# Reading a nanobody interface, one mutation at a time

The target is a GST N-terminal domain-containing protein from Actinomycetota.

Target sequence: MPKVVLYHAQGCHLCEKARAVLLETGQPFDEVDIAGDPQLEAAYREWLPVVEIDGERAFVYFVDPAAFRRKIAAQS

Starting nanobody, numbered sequentially along the chain: EVQLVESGGGLVQPGRSLTLSCAASGFTVSKYPMGWYRQAPGKQRELVAAIRGRRTLYADSVKGRFTISRDNAKNSIYLQMNSLRPEDTALYYCAAIDRYLGEMYWGQGTQVTVSS

Predicted structure:
Amino acid sequence: MPKVVLYHAQGCHLCEKARAVLLETGQPFDEVDIAGDPQLEAAYREWLPVVEIDGERAFVYFVDPAAFRRKIAAQS
Amino acid sequence: EVQLVESGGGLVQPGRSLTLSCAASGFTVSKYPMGWYRQAPGKQRELVAAIRGRRTLYADSVKGRFTISRDNAKNSIYLQMNSLRPEDTALYYCAAIDRYLGEMYWGQGTQVTVSS
Repeated sequence: MPKVVLYHAQGCHLCEKARAVLLETGQPFDEVDIAGDPQLEAAYREWLPVVEIDGERAFVYFVDPAAFRRKIAAQS
Repeated sequence: EVQLVESGGGLVQPGRSLTLSCAASGFTVSKYPMGWYRQAPGKQRELVAAIRGRRTLYADSVKGRFTISRDNAKNSIYLQMNSLRPEDTALYYCAAIDRYLGEMYWGQGTQVTVSS
């Protein structure tokens, strides 16, 4: 079962859109709020939202629902 | 109105280079994250490269071969594509990201075909 992580921060409207896409797919995912963590801020702030699948960066800014479903299917 | 117009695509042999251009109007490219996405036949759109300020990010498949850049005076971004491979064949889209409104703005795309 693929491990999906959404990196986000408060006030990120694109992050809200990415979350909505992930929820529509029904795929379980974890959310990580990067605010206040220097390592997460340095790695992710400029690129939010970031979706990782099994620890690899899969989407930045835009999450295509069909592309996401395809990647999940390939990982199972 | 926001417009993004890509150019520079074409048919090239493997191992060759192309430079894609994206001219923006209706906004200032230096104020927004910008990127290049591509969509191969039968595949979904994927990120190739992004630029924000002095920071850049690349898909692993193109790292070391492609370079994104911005020319603020021409209100444009570019993608220098070196060592092209057949798997780079795709329709390449310029994108502007408005993180405050949560909007993606897309160009119409420019075709890159890498074939013998």

Every structure and binding outcome here is a prediction, with no experimental measurement behind it.

## 1. What does p.Gly53Asn do in CDR2?

The binder's Gly53 has no steady contact with the target. With asparagine there, the predicted effect is positive, and this mutant becomes the parent for further mutations. Asn53 hydrogen-bonds to Glu46 on a target helix, so the gain probably comes from giving that acidic side chain a donor.

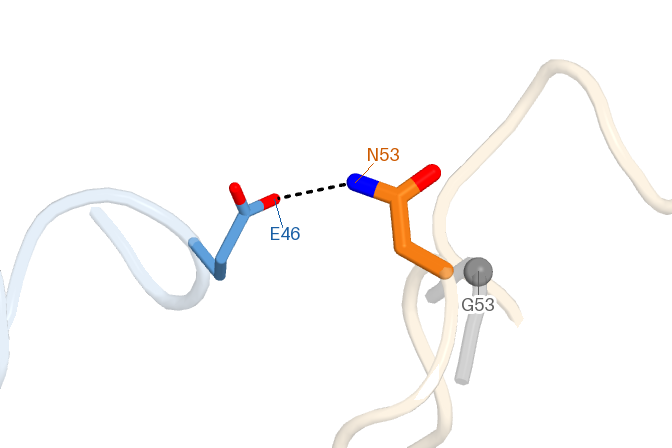
The p.Gly53Asn site, with the old residue in gray, the new side chain in orange and target Glu46 in blue. Throughout, dashed lines are the polar contacts of just the one model drawn; the text follows the consensus of the predictions, so the two can differ.

## 2. How does p.Tyr58Glu fare?

Tyr58 in CDR2 hydrogen-bonds through its backbone to target Arg57. The mutant ranks far worse, so the parent stays. Glu58 keeps that bond, while binder Met104 loses contact with target Phe62. The local contacts do not explain so large a drop.

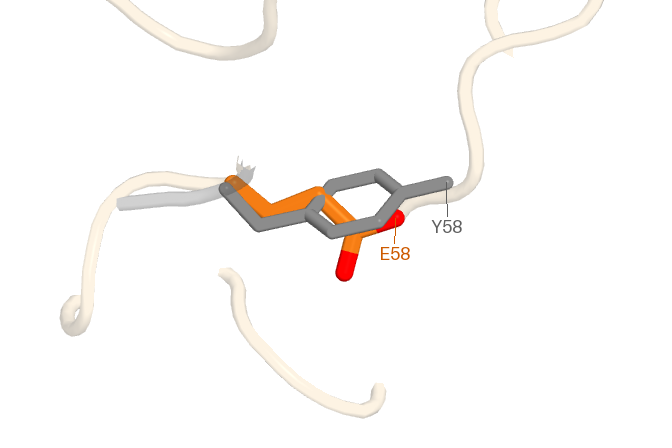
The p.Tyr58Glu site, with no target residue near enough to draw.

## 3. What follows from p.Arg52Tyr?

Arg52 in CDR2 lies against target Glu46 and Trp47 and forms a salt bridge with the glutamate. Tyrosine comes out ahead in the prediction and is carried forward.

Tyr52 still rests against Glu46. Binder Asn53 loses its hydrogen bond to that residue, but binder Arg55 gains a salt bridge to it. Farther away, binder Gln44 bonds to target Arg70 and binder Met104 reaches target Tyr61. The ring may preserve packing while leaving Arg55 to pair with the charge.

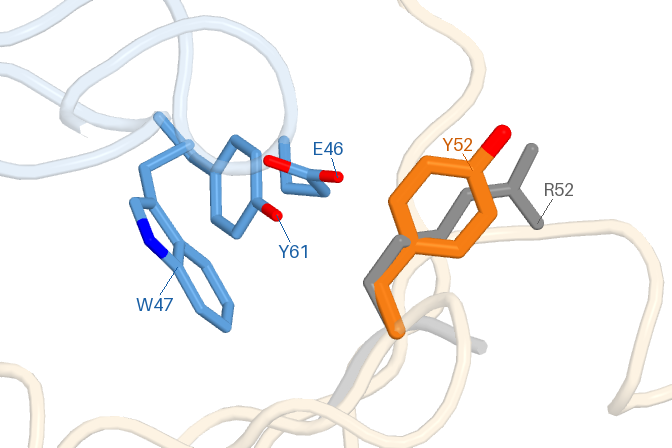
The p.Arg52Tyr mutation with target Glu46, Trp47 and Tyr61.

## 4. Does p.Ile51Val change anything?

Ile51 in CDR2 only grazes target Trp47. Valine ranks about the same, and isoleucine stays. The shorter side chain is just as marginal a contact, so the missing carbon probably contributes little to the interface.

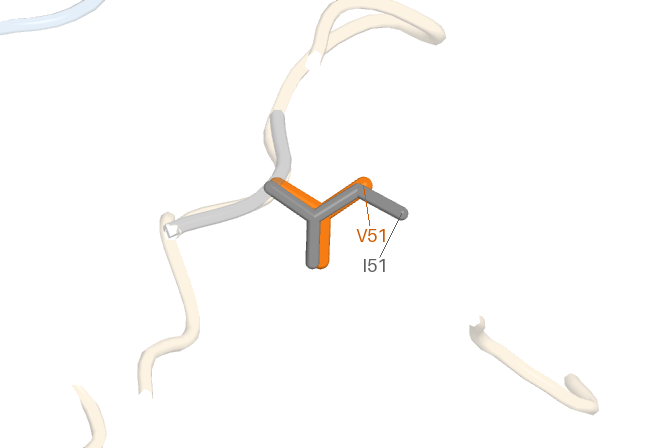
The p.Ile51Val site, with no target residue close enough to show.

## 5. What does p.Arg99Phe do in CDR3?

The binder's Arg99 makes backbone-to-backbone hydrogen bonds with target His13 and Leu14, leans on Leu14 and Tyr61, and bonds to the backbone of target Arg45. Predicted affinity is far lower with phenylalanine, so arginine remains.

Phe99 keeps the backbone pairing and touches target Cys12 and Leu14, but releases Tyr61 and Arg45. Binder Gln44, Glu103 and Met104 also lose their links to target Arg70, Lys17 and Phe62, respectively. A ring likely cannot replace arginine's long reach and hydrogen-bonding tip.

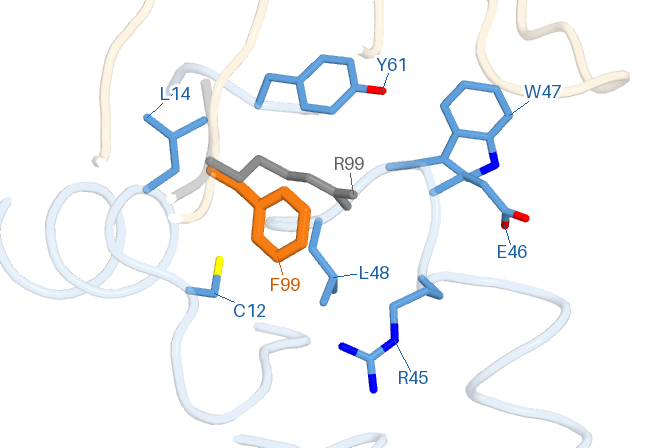
The p.Arg99Phe mutation among target residues including Cys12, Leu14, Arg45 and Tyr61.

## 6. Where does p.Met104Gln rank?

Met104 in CDR3 nestles among target Leu14, Tyr61 and Phe62. The mutation is predicted to be very damaging and is dropped. Gln104 retains only Phe62; binder Ile97 also picks up that ring, while binder Gln44 loses target Arg70. A polar amide seems a poor match for this hydrophobic patch.

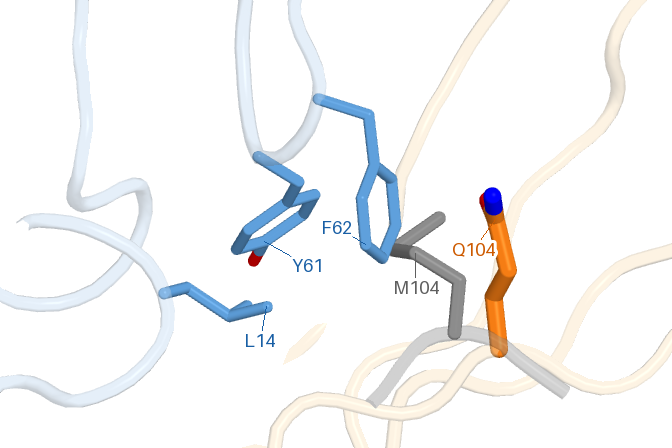
The p.Met104Gln mutation beside target Leu14, Tyr61 and Phe62.

## 7. What happens with p.Ala59Trp?

Ala59 in CDR2 makes no lasting contact with the target. Tryptophan is predicted to be advantageous and joins the parent. Trp59 lies along the target strand formed by Arg57, Ala58, Phe59 and Val60, and binder Arg99 gains a hydrogen bond to the backbone of target Glu46. The broad indole probably covers surface that alanine cannot reach.

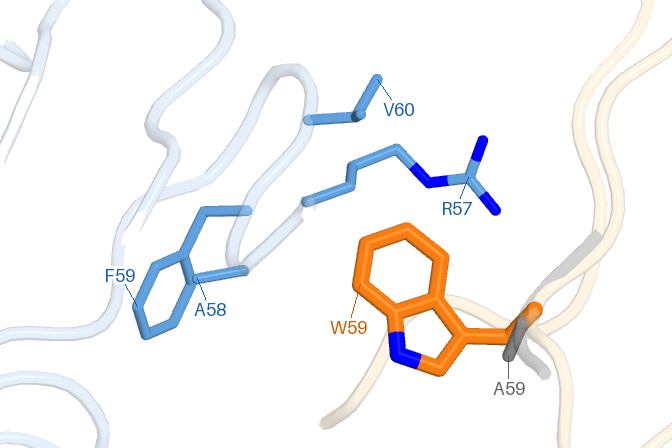
The p.Ala59Trp mutation with target Arg57, Ala58, Phe59 and Val60.

## 8. How does p.Trp59Met compare?

The parent's Trp59 spans target Arg57 through Val60. Methionine falls far behind in the prediction and is not kept. Met59 touches only target Ala58, suggesting that a slim, flexible chain covers too little of the strand.

Binder Leu57 gains target Val60, but binder Asp60 comes near the like-charged target Glu56. Binder Tyr37 stops packing against target Phe62, and binder Arg99 and Met104 lose target Glu46 and Leu14, respectively.

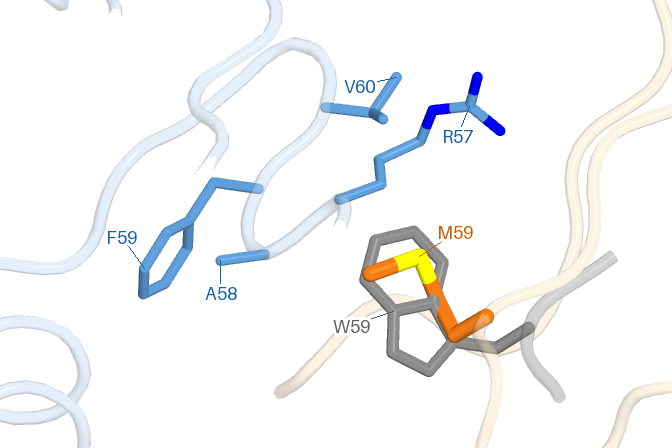
The p.Trp59Met mutation beside target Arg57 through Val60.

## 9. What is the effect of p.Gly102Thr?

Gly102 in CDR2's neighbouring binding loop, CDR3, uses its backbone to hydrogen-bond to target Lys17. The predicted effect is strongly negative, and glycine stays.

Thr102 keeps the bond and adds contacts with target His13 and Leu14. However, binder Tyr37 loses its bond to target Val60, and binder Gln44 and Met104 lose target Ala66 and Leu14, respectively. Making room for a side chain may shift the wider interface.

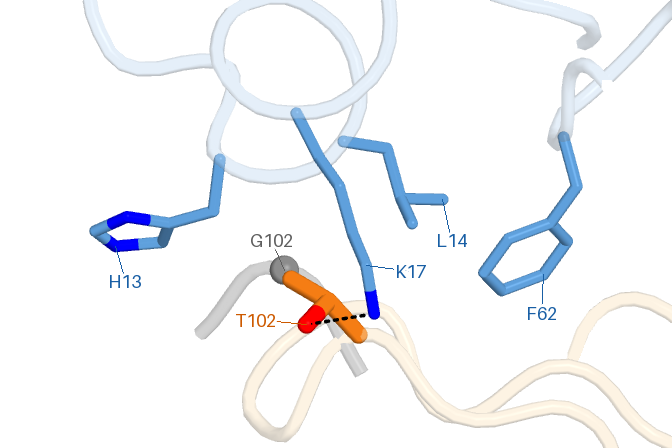
The p.Gly102Thr mutation with target His13, Leu14, Lys17 and Phe62.

## 10. What does p.Trp59Asp bring?

Here an acid replaces the CDR2 indole that covers target Arg57 through Val60. The mutant ranks far worse and is set aside. Asp59 finds no steady partner, and binder Arg99 loses its bond to target Glu46. Aspartate is probably too short and polar to cover the strand.

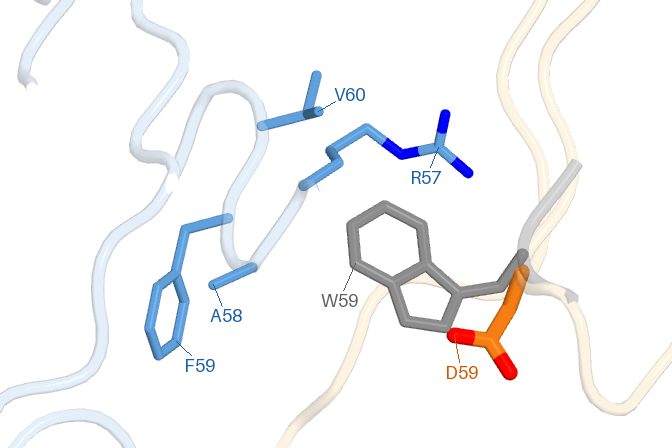
The p.Trp59Asp site with target Arg57, Ala58, Phe59 and Val60.

## 11. Does p.Leu101Gln matter?

Leu101 in CDR3 hydrogen-bonds to target His13 through its backbone. Glutamine is predicted to be tolerated, ranking about level with the parent, which is retained. Gln101 only brushes His13, suggesting that neither the leucine side chain nor that bond is decisive.

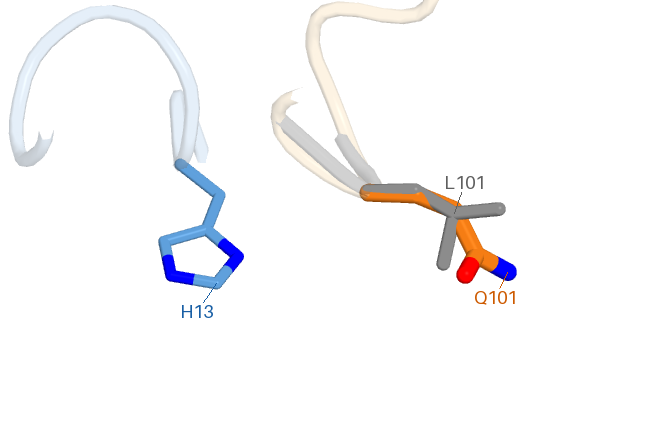
The p.Leu101Gln mutation next to target His13.

## 12. What comes of p.Arg55Gly?

Arg55 in CDR2 rests against target Glu46 and Trp47, forms a salt bridge with Glu46 and bonds to the backbone of target Ala42. Predicted affinity is lower with glycine, so the parent stands. Gly55 merely skims Glu46 and Trp47. Binder Asn53 regains its bond to Glu46, apparently too little to compensate.

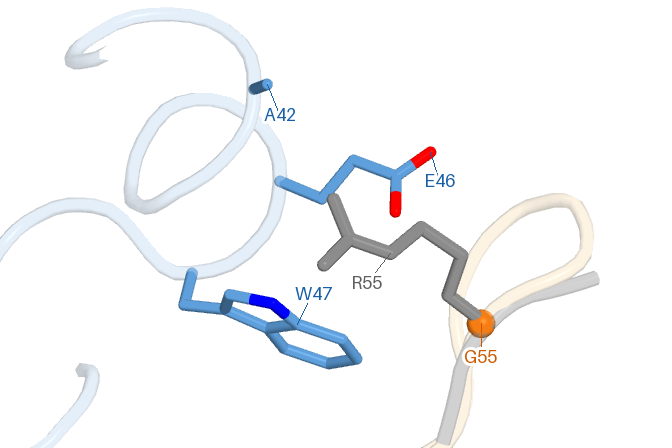
The p.Arg55Gly site with target Ala42, Glu46 and Trp47.

## 13. How does the prediction respond to p.Trp59Tyr?

This mutation swaps one aromatic for another where binder Trp59 meets target Arg57 through Val60. Tyrosine comes out far behind in the prediction, and tryptophan stays.

Tyr59 leaves the strand and makes only glancing contact with target Lys71. Target Glu46 also loses its packing with binder Arg55 and its bond with binder Arg99. Aromatic character alone seems insufficient, pointing to the indole's size and shape.

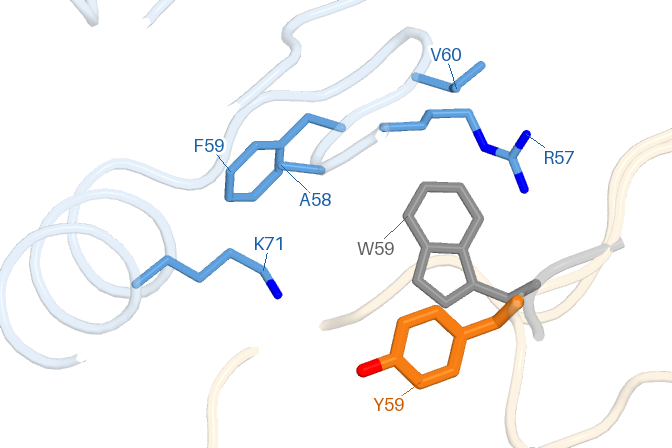
The p.Trp59Tyr mutation with target Arg57 through Val60 and Lys71.

## 14. What does p.Leu57Trp do?

Leu57 in CDR2 sits against target Trp47 and Arg57. Tryptophan is predicted to be severely damaging and is not adopted. The mutant cannot be placed reliably on the target, so its contacts are unknown. Crowding by the larger side chain is one possibility.

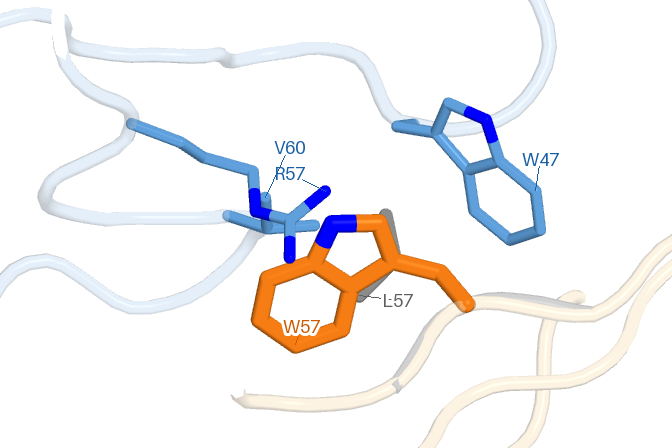
The p.Leu57Trp mutant laid onto the parent's pose, with target Trp47, Arg57 and Val60.

## 15. What about p.Leu57Asp?

A short acid now replaces the binder leucine that touches target Trp47 and Arg57. Predicted affinity is much lower, leaving the parent unchanged. The modelled binding arrangement is too uncertain to read contacts from. Losing a hydrophobic partner for Trp47 may outweigh any attraction to Arg57.

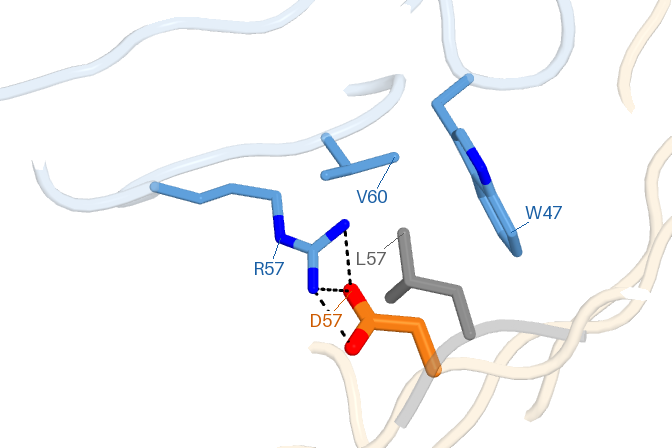
The p.Leu57Asp site with target Trp47, Arg57 and Val60.

## 16. Where does p.Tyr52Trp land?

Tyr52 in CDR2 leans on target Glu46. The mutant ranks about the same, so tyrosine is kept. Trp52 makes the same contact, which suggests that either ring serves and extra bulk adds little.

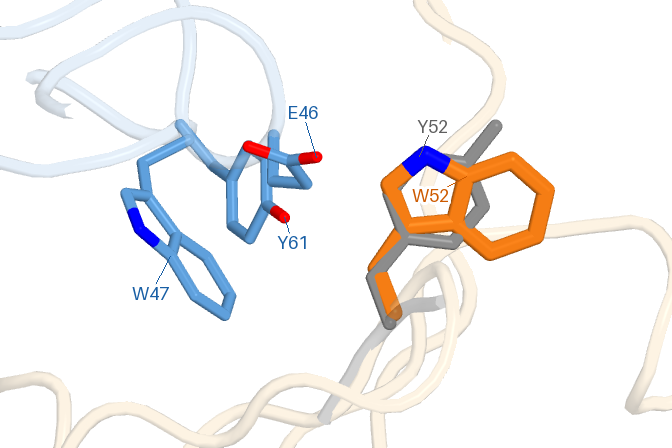
The p.Tyr52Trp mutation with target Glu46, Trp47 and Tyr61.

## 17. How does p.Arg55Phe turn out?

The binder's Arg55 combines packing against target Glu46 and Trp47 with polar links to target Glu46 and Ala42. Phenylalanine ranks worse and is left out. Phe55 preserves the packing but offers neither the salt bridge nor the hydrogen bond. Together with the glycine mutant, this implies that arginine's charged tip matters.

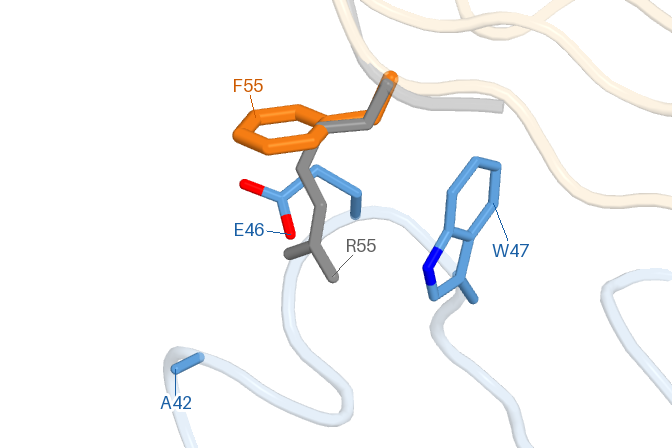
The p.Arg55Phe mutation beside target Ala42, Glu46 and Trp47.

## 18. What results from p.Leu57Ile?

This mutation moves the branch point of the CDR2 side chain that meets target Trp47 and Arg57. The predicted effect is negative, though less so than for tryptophan or aspartate, and leucine remains. Ile57 keeps Trp47 but trades target Arg57 for Val60. The site appears sensitive to shape as well as hydrophobicity.

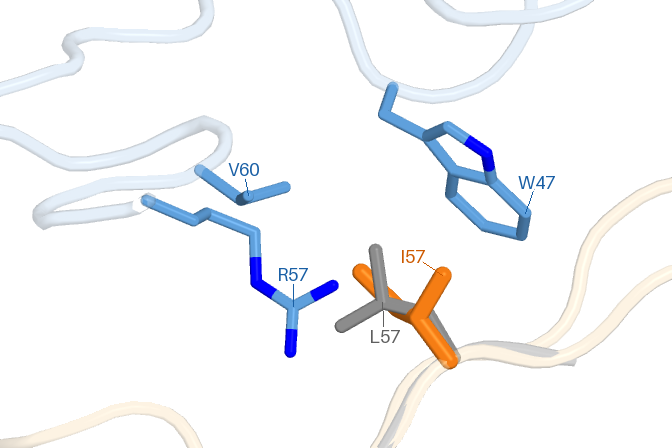
The p.Leu57Ile mutation with target Trp47, Arg57 and Val60.

## 19. How does p.Gly102Arg fare?

The binder's Gly102 contributes a backbone hydrogen bond to target Lys17. Arginine ranks far worse and is not carried forward.

Arg102 gives up that bond, packs against and hydrogen-bonds to target His13, and forms a salt bridge with target Glu16. Binder Asp60 also pairs with target Arg57. Yet binder Tyr37 loses its packing with target Phe62, and binder Trp59 slips off target Phe59 and Val60. As with threonine, local gains seem to come at the expense of the overall fit.

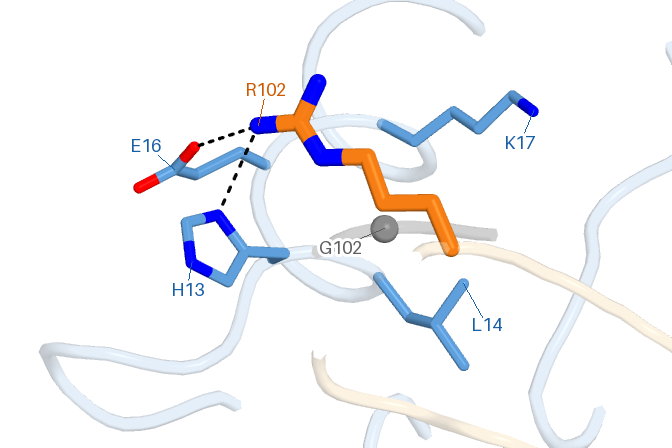
The p.Gly102Arg mutation with target His13, Leu14, Glu16 and Lys17.

## What this target wants from a binder

The best design combines p.Arg52Tyr, p.Gly53Asn and p.Ala59Trp. It ranks far better than the start, and its interface is predicted with confidence.

Final sequence: EVQLVESGGGLVQPGRSLTLSCAASGFTVSKYPMGWYRQAPGKQRELVAAIYNRRTLYWDSVKGRFTISRDNAKNSIYLQMNSLRPEDTALYYCAAIDRYLGEMYWGQGTQVTVSS

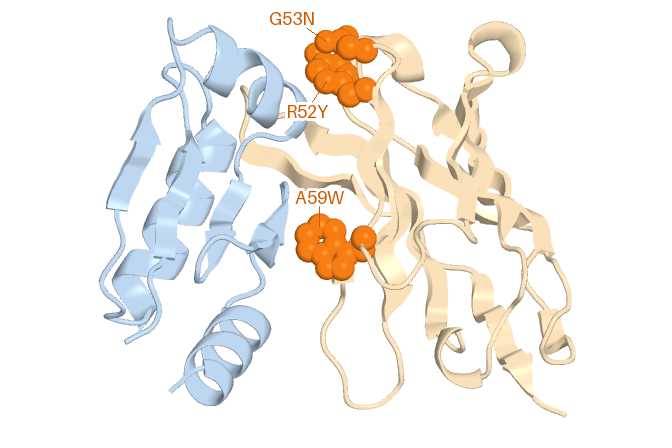
The final complex, with the target in pale blue, the binder in pale orange and side chains that differ from the start as orange spheres.

In CDR2, the predictions favor tryptophan at 59 to cover the target strand from Arg57 to Val60, and leucine at 57 against target Trp47. Around target Glu46, they favor an aromatic at binder position 52 and arginine at 55. Asparagine is preferred to glycine at 53 when introduced, although its hydrogen bond is absent from the final model.

In CDR3, they favor Arg99 for its reach and hydrogen bonds, tiny Gly102, and hydrophobic Met104 against target Leu14, Tyr61 and Phe62. Binder Pro33, Tyr37, Leu47, Ile97 and Trp106 also line target Val60 through Phe62, though no mutant tests them.

Binder positions 51 and 101 tolerate the substitutions tried. The predictions argue against acids at 57, 58 or 59, smaller replacements for Trp59, extra bulk at 57 or 102, a polar amide at 104, and removing the arginine at 55 or 99. They favor a new contact when the packing across the rest of the interface survives it.